The target is a TetR family transcriptional regulator from Enterobacteriaceae; proteins of this family typically bind DNA through a helix-turn-helix domain. The sequence used here may be one domain of the full protein.

Target sequence: MSDTTPKRKNDPEGLKKRILAGALQTFAEYGMQGARMEQIAELAQTTKRIVVYHFINKEKLYIEVLEQVYQAIR

The binder is a nanobody, numbered sequentially along the chain shown rather than by an antibody scheme.

Starting design: QVQLVETGGGSVQAGDSLTLSCAASERIEGLIAMGWYRQVPGKEREPVAALLVGSGKTNYADSVEGRFTISRDNAKNTMYLRMSSLKPEDTAVYYCAADRRGDDGTEYGYWGQGTQVTVSS

The two are predicted to dock like this:
Amino acid sequence: MSDTTPKRKNDPEGLKKRILAGALQTFAEYGMQGARMEQIAELAQTTKRIVVYHFINKEKLYIEVLEQVYQAIR
Amino acid sequence: QVQLVETGGGSVQAGDSLTLSCAASERIEGLIAMGWYRQVPGKEREPVAALLVGSGKTNYADSVEGRFTISRDNAKNTMYLRMSSLKPEDTAVYYCAADRRGDDGTEYGYWGQGTQVTVSS
């Protein structure tokens, strides 16, 4: 039985963070060459088209992920 | 259902400018995002430019950044792609894309029929 849990919050910053998290996971598992935008979108619970609107392609997304990881290293 | 109609394609010489238009059948303010893709025969469509409607943020493929500008005119329900310093490698069919959120939260994506841009050296 489907419960009353709402769909994902309409929060553009939260969506962008989910995409980056899904991308990090995908790049870590498959590398840049093996990663697919479709997989990243699935992990972020969105569509490939929405991911493209935010990041354009996986090359730009990879750069953003690396920047995020670098800033998080302590 | 959102209908998208591209216009403005044509044949130009390298170095020329060209502006594509994408007329939408619904208000642009109600869309999540709009964008431009292009396709060369035998290859998959590749994203060129994107516009997030809420924030106004734009994104471009590296191959066109600095040369192409995406913009919109909400009063005319029209998005534009201004292409300058055109190169033969920009030759492609250009497609307008848009996404909206339905009343149930489902995301719907739409494509135009495409407009040919040909750049001769």

Every structure here, and every change in binding, is computed with a structure prediction model; nothing has been measured in the lab.

The starting design sits across helical residues of the target, from P12 to K16 and from R49 to H54, and reaches the loops around N10 and T46. In CDR1, A33 lies against the target's Y53. In CDR2, A50 and L52 also meet Y53, L52 touches H54 as well, and the side chain of N59 hydrogen-bonds to the backbone of both target residues. K57 sits near the target's K16, a pairing of like charges. In CDR3, D99 forms a salt bridge with the target's R49, hydrogen-bonds to Y53 and rests against I50, while R101 reaches N10 and E107 reaches T46. Framework residues fill in the edges: P47 against V52 and I56, W111 against R49, and D62 and E65 in salt bridges with K60. Each step below is compared with the incumbent, the best design so far.

The first step is S55D, in CDR2. Carrying S55D, the binder is predicted to be improved in binding relative to the incumbent, here the starting design. S55 has no steady contact with the target. D55 comes close to the target's E13, another acid, which should not help by itself, so the contacts do not explain the gain. S55D is carried forward.

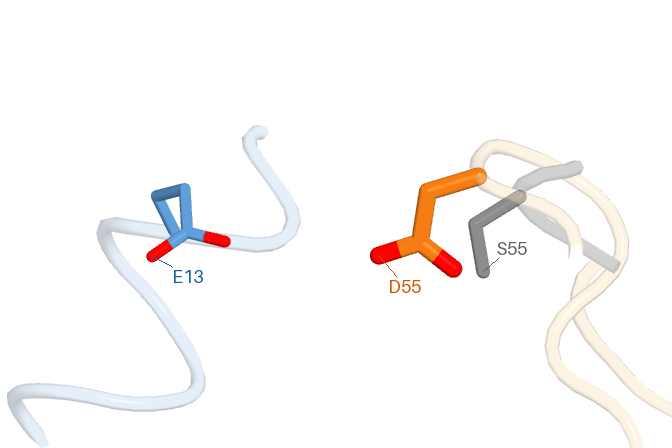
Close-up of S55D near the target's E13, with the old side chain in gray, the new one in orange and the target in blue. Throughout, dashed lines are the polar contacts of just the one model drawn; the discussion ignores those that don't recur across predictions.

Change: L52I + Y110R, one substitution in CDR2 and one in CDR3. Predicted effect on the binder's hold on the target: tighter. L52 rests on the target's Y53 and H54; I52 keeps both and adds P12, which D55 now touches too. At 110, the hydrogen bond to R49 comes from the binder's backbone and is there with either residue. Some contacts go, including the salt bridge from E65 to K60. The extra nonpolar contact at P12 may contribute, but the two substitutions are not separated here. Both are carried forward.

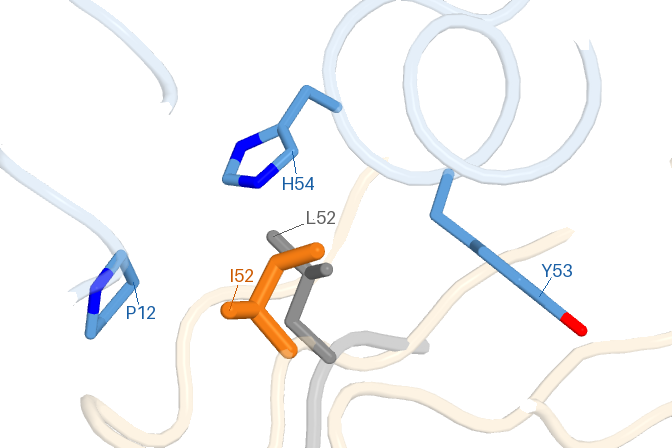
Close-up of L52I, with the target's P12, Y53 and H54.

With G35R, in CDR1, the binder appears in the prediction to bind the target far less tightly. G35 makes only slight contact with the target's Y53, and the model no longer places the R35 variant on the target with any confidence. A likely reason is size: a long, charged side chain replaces a residue that has none. The incumbent keeps G35.

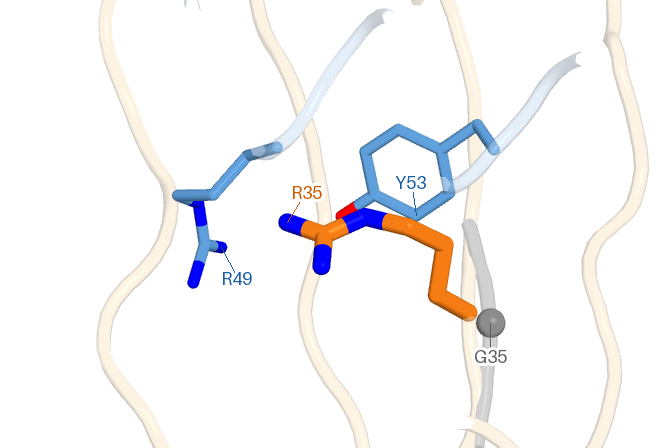
Close-up of G35R, laid onto the earlier design's pose, with the target's R49 and Y53.

Binding to the target is what is examined for the R101Y variant, in CDR3, and the predicted result is a gain over the incumbent. R101 lies against the target's R8, placing two positive charges together. Y101 still lies against R8 but carries no charge, and E107 of the binder now forms a salt bridge with R8. Relief of the charge repulsion is a reasonable explanation. R101Y joins the incumbent.

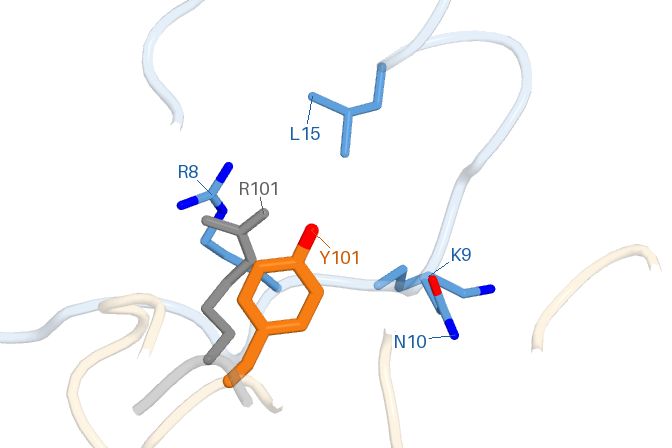
Close-up of R101Y, with the target's R8, K9, N10 and L15.

Predicted binding verdict, G54Y in the binder: worsened. G54, in CDR2, only grazes the target's N10 and P12. Y54 makes fuller contact with P12 and E13, but I52 and D55 both lose their contact with P12, and the backbone hydrogen bond from L31 to N10 disappears. The bulky ring probably displaces contacts that were already in place. G54 stays.

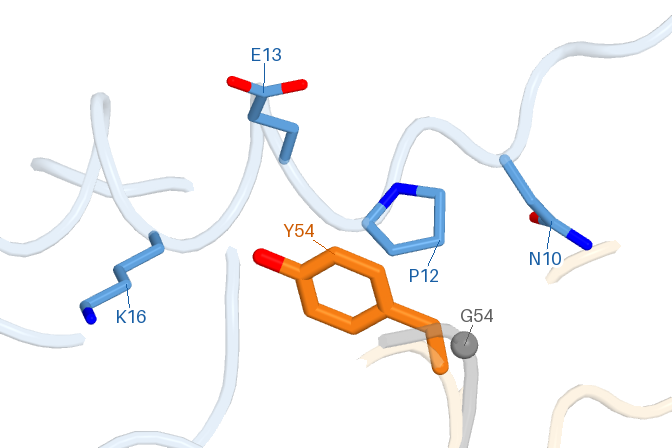
Close-up of G54Y, with the target's N10, P12, E13 and K16.

The binder bearing K57R, in CDR2, is predicted to engage the target about as tightly as the incumbent does. K57 sits near the target's K16 with like charge. R57 remains close to K16 and adds hydrogen bonds to H54 and to the backbone of P12, while I52 loses its contact with P12. The new bonds may be offset by that loss and by the charge repulsion that remains. The incumbent keeps K57.

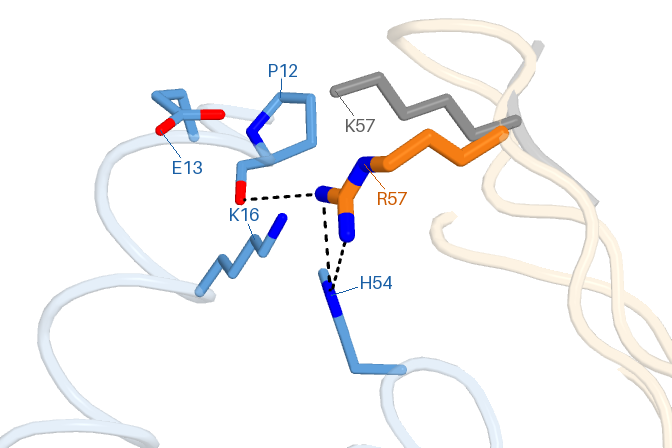
Close-up of K57R, with the target's P12, E13, K16 and H54.

Carrying D99E, in CDR3, the binder is predicted to be impaired in binding relative to the incumbent. D99 pairs with the target's R49, hydrogen-bonds to Y53 and touches I50. E99 retains the salt bridge and the surrounding contacts but loses the hydrogen bond to Y53, and the backbone bond from R110 to R49 goes too. The charge is the same, so the longer side chain is the likely problem. D99 stays.

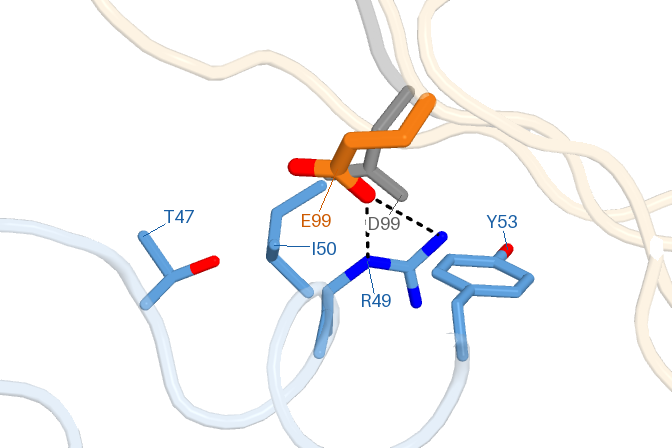
Close-up of D99E, with the target's T47, R49, I50 and Y53.

Change: R110Q, in CDR3. Predicted effect on the binder's hold on the target: neither tighter nor looser, to any clear degree. The contact at 110 is a backbone hydrogen bond to the target's R49, and Q110 makes it just as R110 does. A bond that does not use the side chain can plausibly survive a change of side chain. R110 remains in the incumbent.

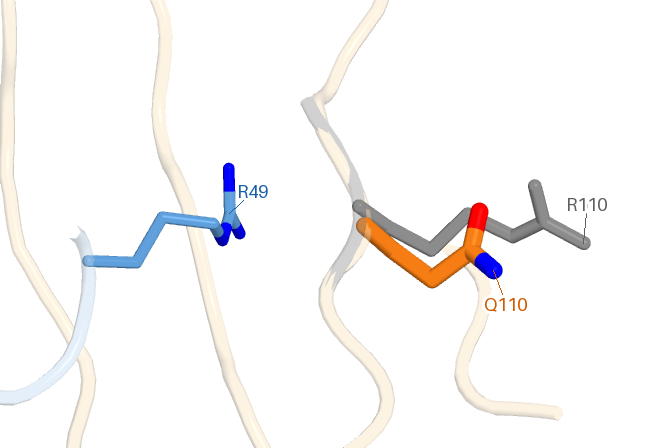
Close-up of R110Q, with the target's R49.

With I32T, in CDR1, the binder appears in the prediction to bind the target less tightly. I32 rests against the target's I50, and T32 still does. Elsewhere, L31 loses its backbone bond to N10, and Y101 and E107 both lose R8. Threonine is more polar than isoleucine, which probably suits a contact with I50 less well. I32 stays.

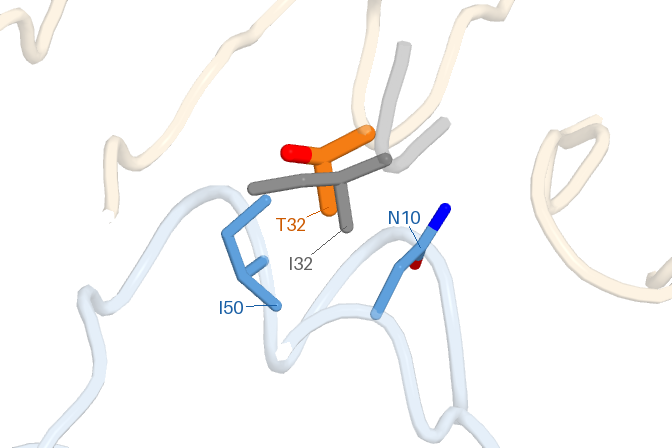
Close-up of I32T, with the target's N10 and I50.

Binding to the target is what is examined for the E107S variant, in CDR3, and the predicted result is near parity with the incumbent. E107 forms a salt bridge with the target's R8 and hydrogen-bonds to T46 and T47; S107 only brushes T47 and I50. So much lost contact would suggest a penalty, and the contacts do not explain why none is predicted. The incumbent keeps E107.

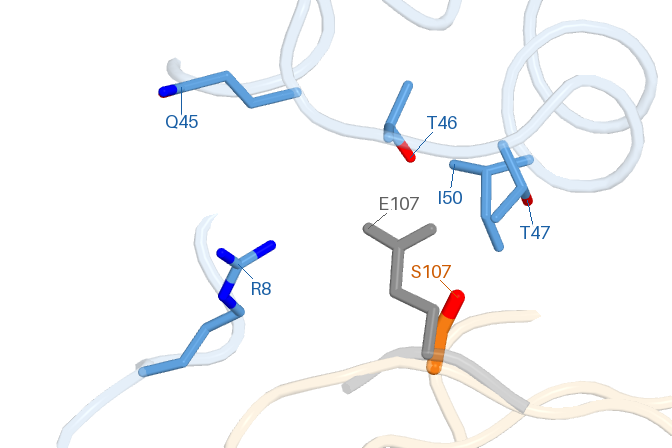
Close-up of E107S, with the target's R8, Q45, T46, T47 and I50.

Predicted binding verdict, R110I in the binder: steady, or close to it. As with glutamine at this CDR3 position, the backbone hydrogen bond to the target's R49 is still made, now by I110. The side chain, whether charged, polar or greasy, seems to matter little here. R110 is retained.

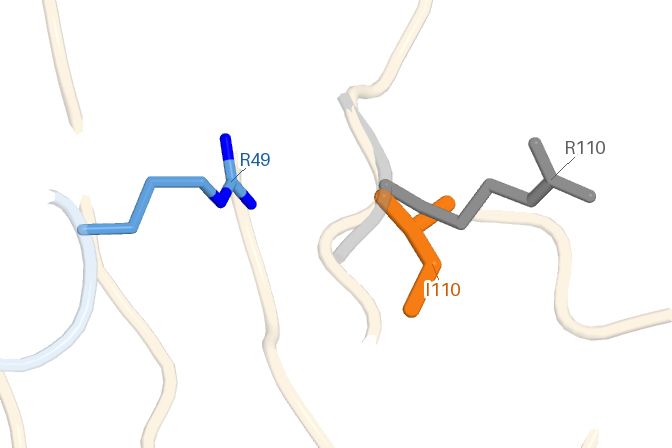
Close-up of R110I, with the target's R49.

The binder bearing I32L, in CDR1, is predicted to engage the target about as tightly as the incumbent does. I32 touches the target's I50; L32 touches I50 and N10. Leucine is as nonpolar as isoleucine and similar in size, which fits the small effect. I32 stays.

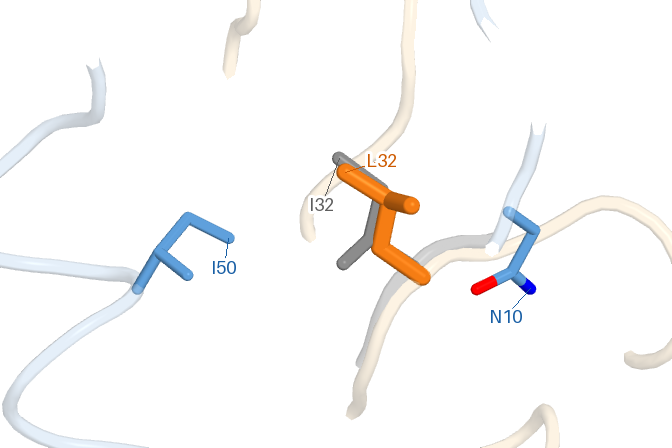
Close-up of I32L, with the target's N10 and I50.

Carrying A33R + A97K, in CDR1 and CDR3, the binder is predicted to be far worse in binding than the incumbent. A33 lies against the target's Y53, and A97 just touches R49 and Y53. With both replaced, the model finds no placement it trusts. Two long, positively charged side chains probably crowd this area, where R49 is positive as well, but the pair does not show which does the harm. Both alanines stay.

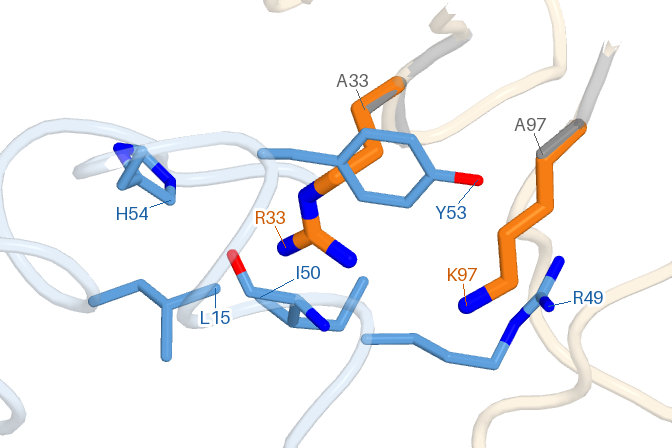
Close-up of A33R + A97K, laid onto the earlier design's pose, with the target's L15, R49, I50, Y53 and H54.

Change: D99N, in CDR3. Predicted effect on the binder's hold on the target: much looser. D99 holds the target's R49 through a salt bridge and Y53 through a hydrogen bond. N99 is nearly the same size but has no charge, and the predicted complex loses its dependable pose. Loss of the negative charge opposite R49 is the likely cause. D99 stays.

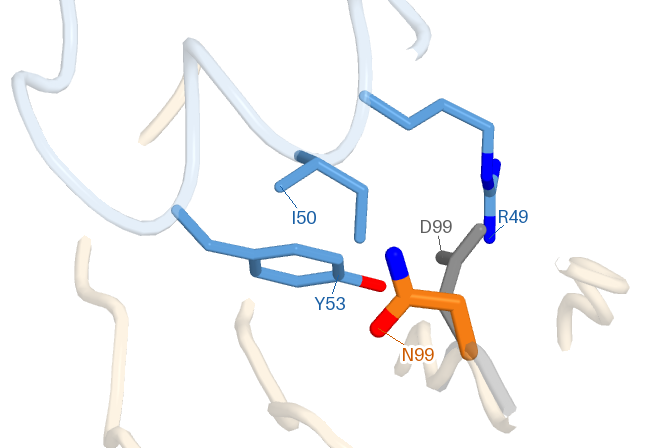
Close-up of D99N, laid onto the earlier design's pose, with the target's R49, I50 and Y53.

With A97S + G109Y, both in CDR3, the binder appears in the prediction to bind the target about as tightly as before. S97 gains a hydrogen bond to the target's Y53, Y109 lies against R49, and E65 regains its salt bridge with K60. Against this, A98 loses its backbone bond to R49, and E107 loses R8 and T46. Gains and losses may roughly cancel. The incumbent is unchanged.

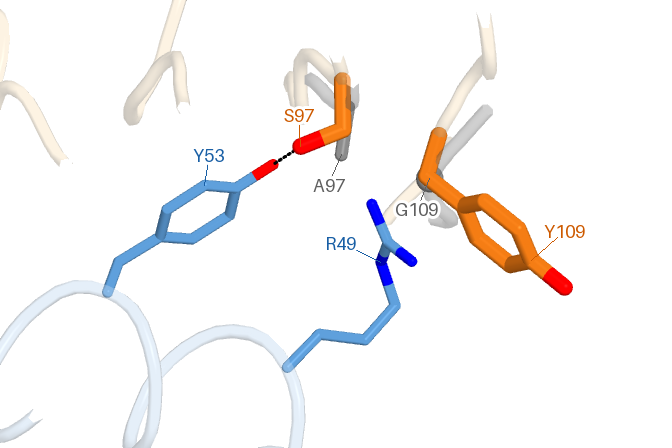
Close-up of A97S + G109Y, with the target's R49 and Y53.

Binding to the target is what is examined for the I52T + G109P variant, in CDR2 and CDR3, and the predicted result is a large loss relative to the incumbent. I52 rests on the target's P12, Y53 and H54, while G109 barely meets R49; with both changed, no reliable pose remains. Threonine is more polar than isoleucine, and proline stiffens a backbone that glycine leaves flexible. Either could be responsible, and the pair does not separate them.

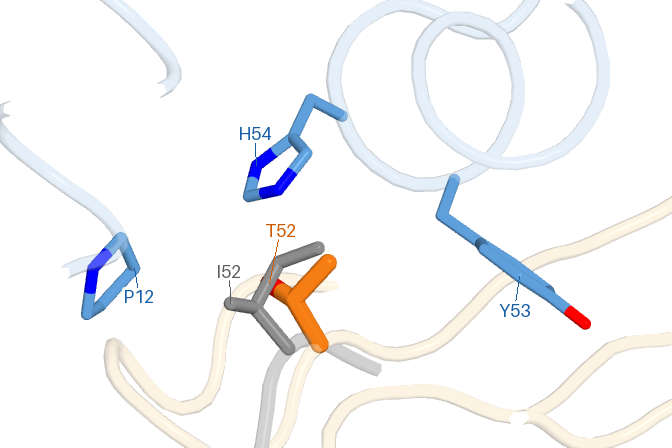
Close-up of I52T, with the target's P12, Y53 and H54.

The overall best is therefore the incumbent after R101Y: the starting design plus S55D, L52I, Y110R and R101Y. It is predicted to bind far better than the start, with a confidently modelled interface.

Final design: QVQLVETGGGSVQAGDSLTLSCAASERIEGLIAMGWYRQVPGKEREPVAALIVGDGKTNYADSVEGRFTISRDNAKNTMYLRMSSLKPEDTAVYYCAADRYGDDGTEYGRWGQGTQVTVSS

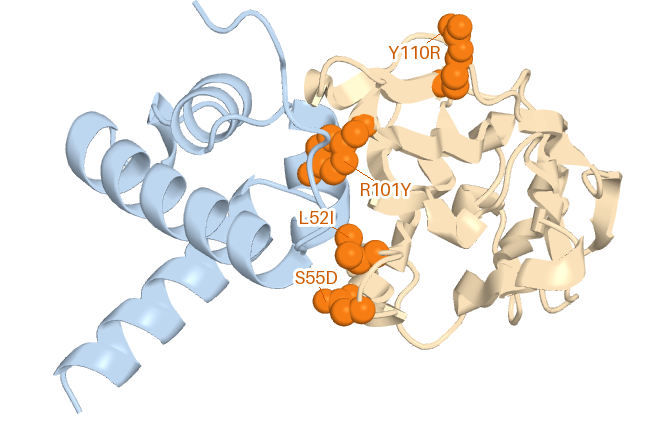
The whole final complex, with the target in pale blue, the binder in pale orange and the side chains that differ from the start as orange spheres.

What the predictions favor against this target is, first, an aspartate at 99, facing the target's R49 and Y53. Both the charge and the shorter length appear to count, since glutamate is worse and asparagine far worse. Position 32, against I50, favors a nonpolar side chain: isoleucine and leucine do about equally well, threonine worse. Isoleucine at 52 fits the patch formed by P12, Y53 and H54, though its gain came with Y110R and threonine was tried only alongside G109P.

Near the target's R8, tyrosine at 101 is preferred to arginine. Aspartate at 55 is preferred to serine, for reasons the contacts leave open. Glycine suits 35 and 54, where arginine and tyrosine respectively do worse. Small residues also look sensible at 33 and 97, with the caution that the large ones were tried there only as a pair. Positions 57, 107 and 110 tolerate the changes tried, so a visible salt bridge or hydrogen bond is no guarantee of a predicted gain. The main things to avoid are bulk where the binder runs close to the target, extra positive charge near R8 and R49, and any loss of the acid at 99.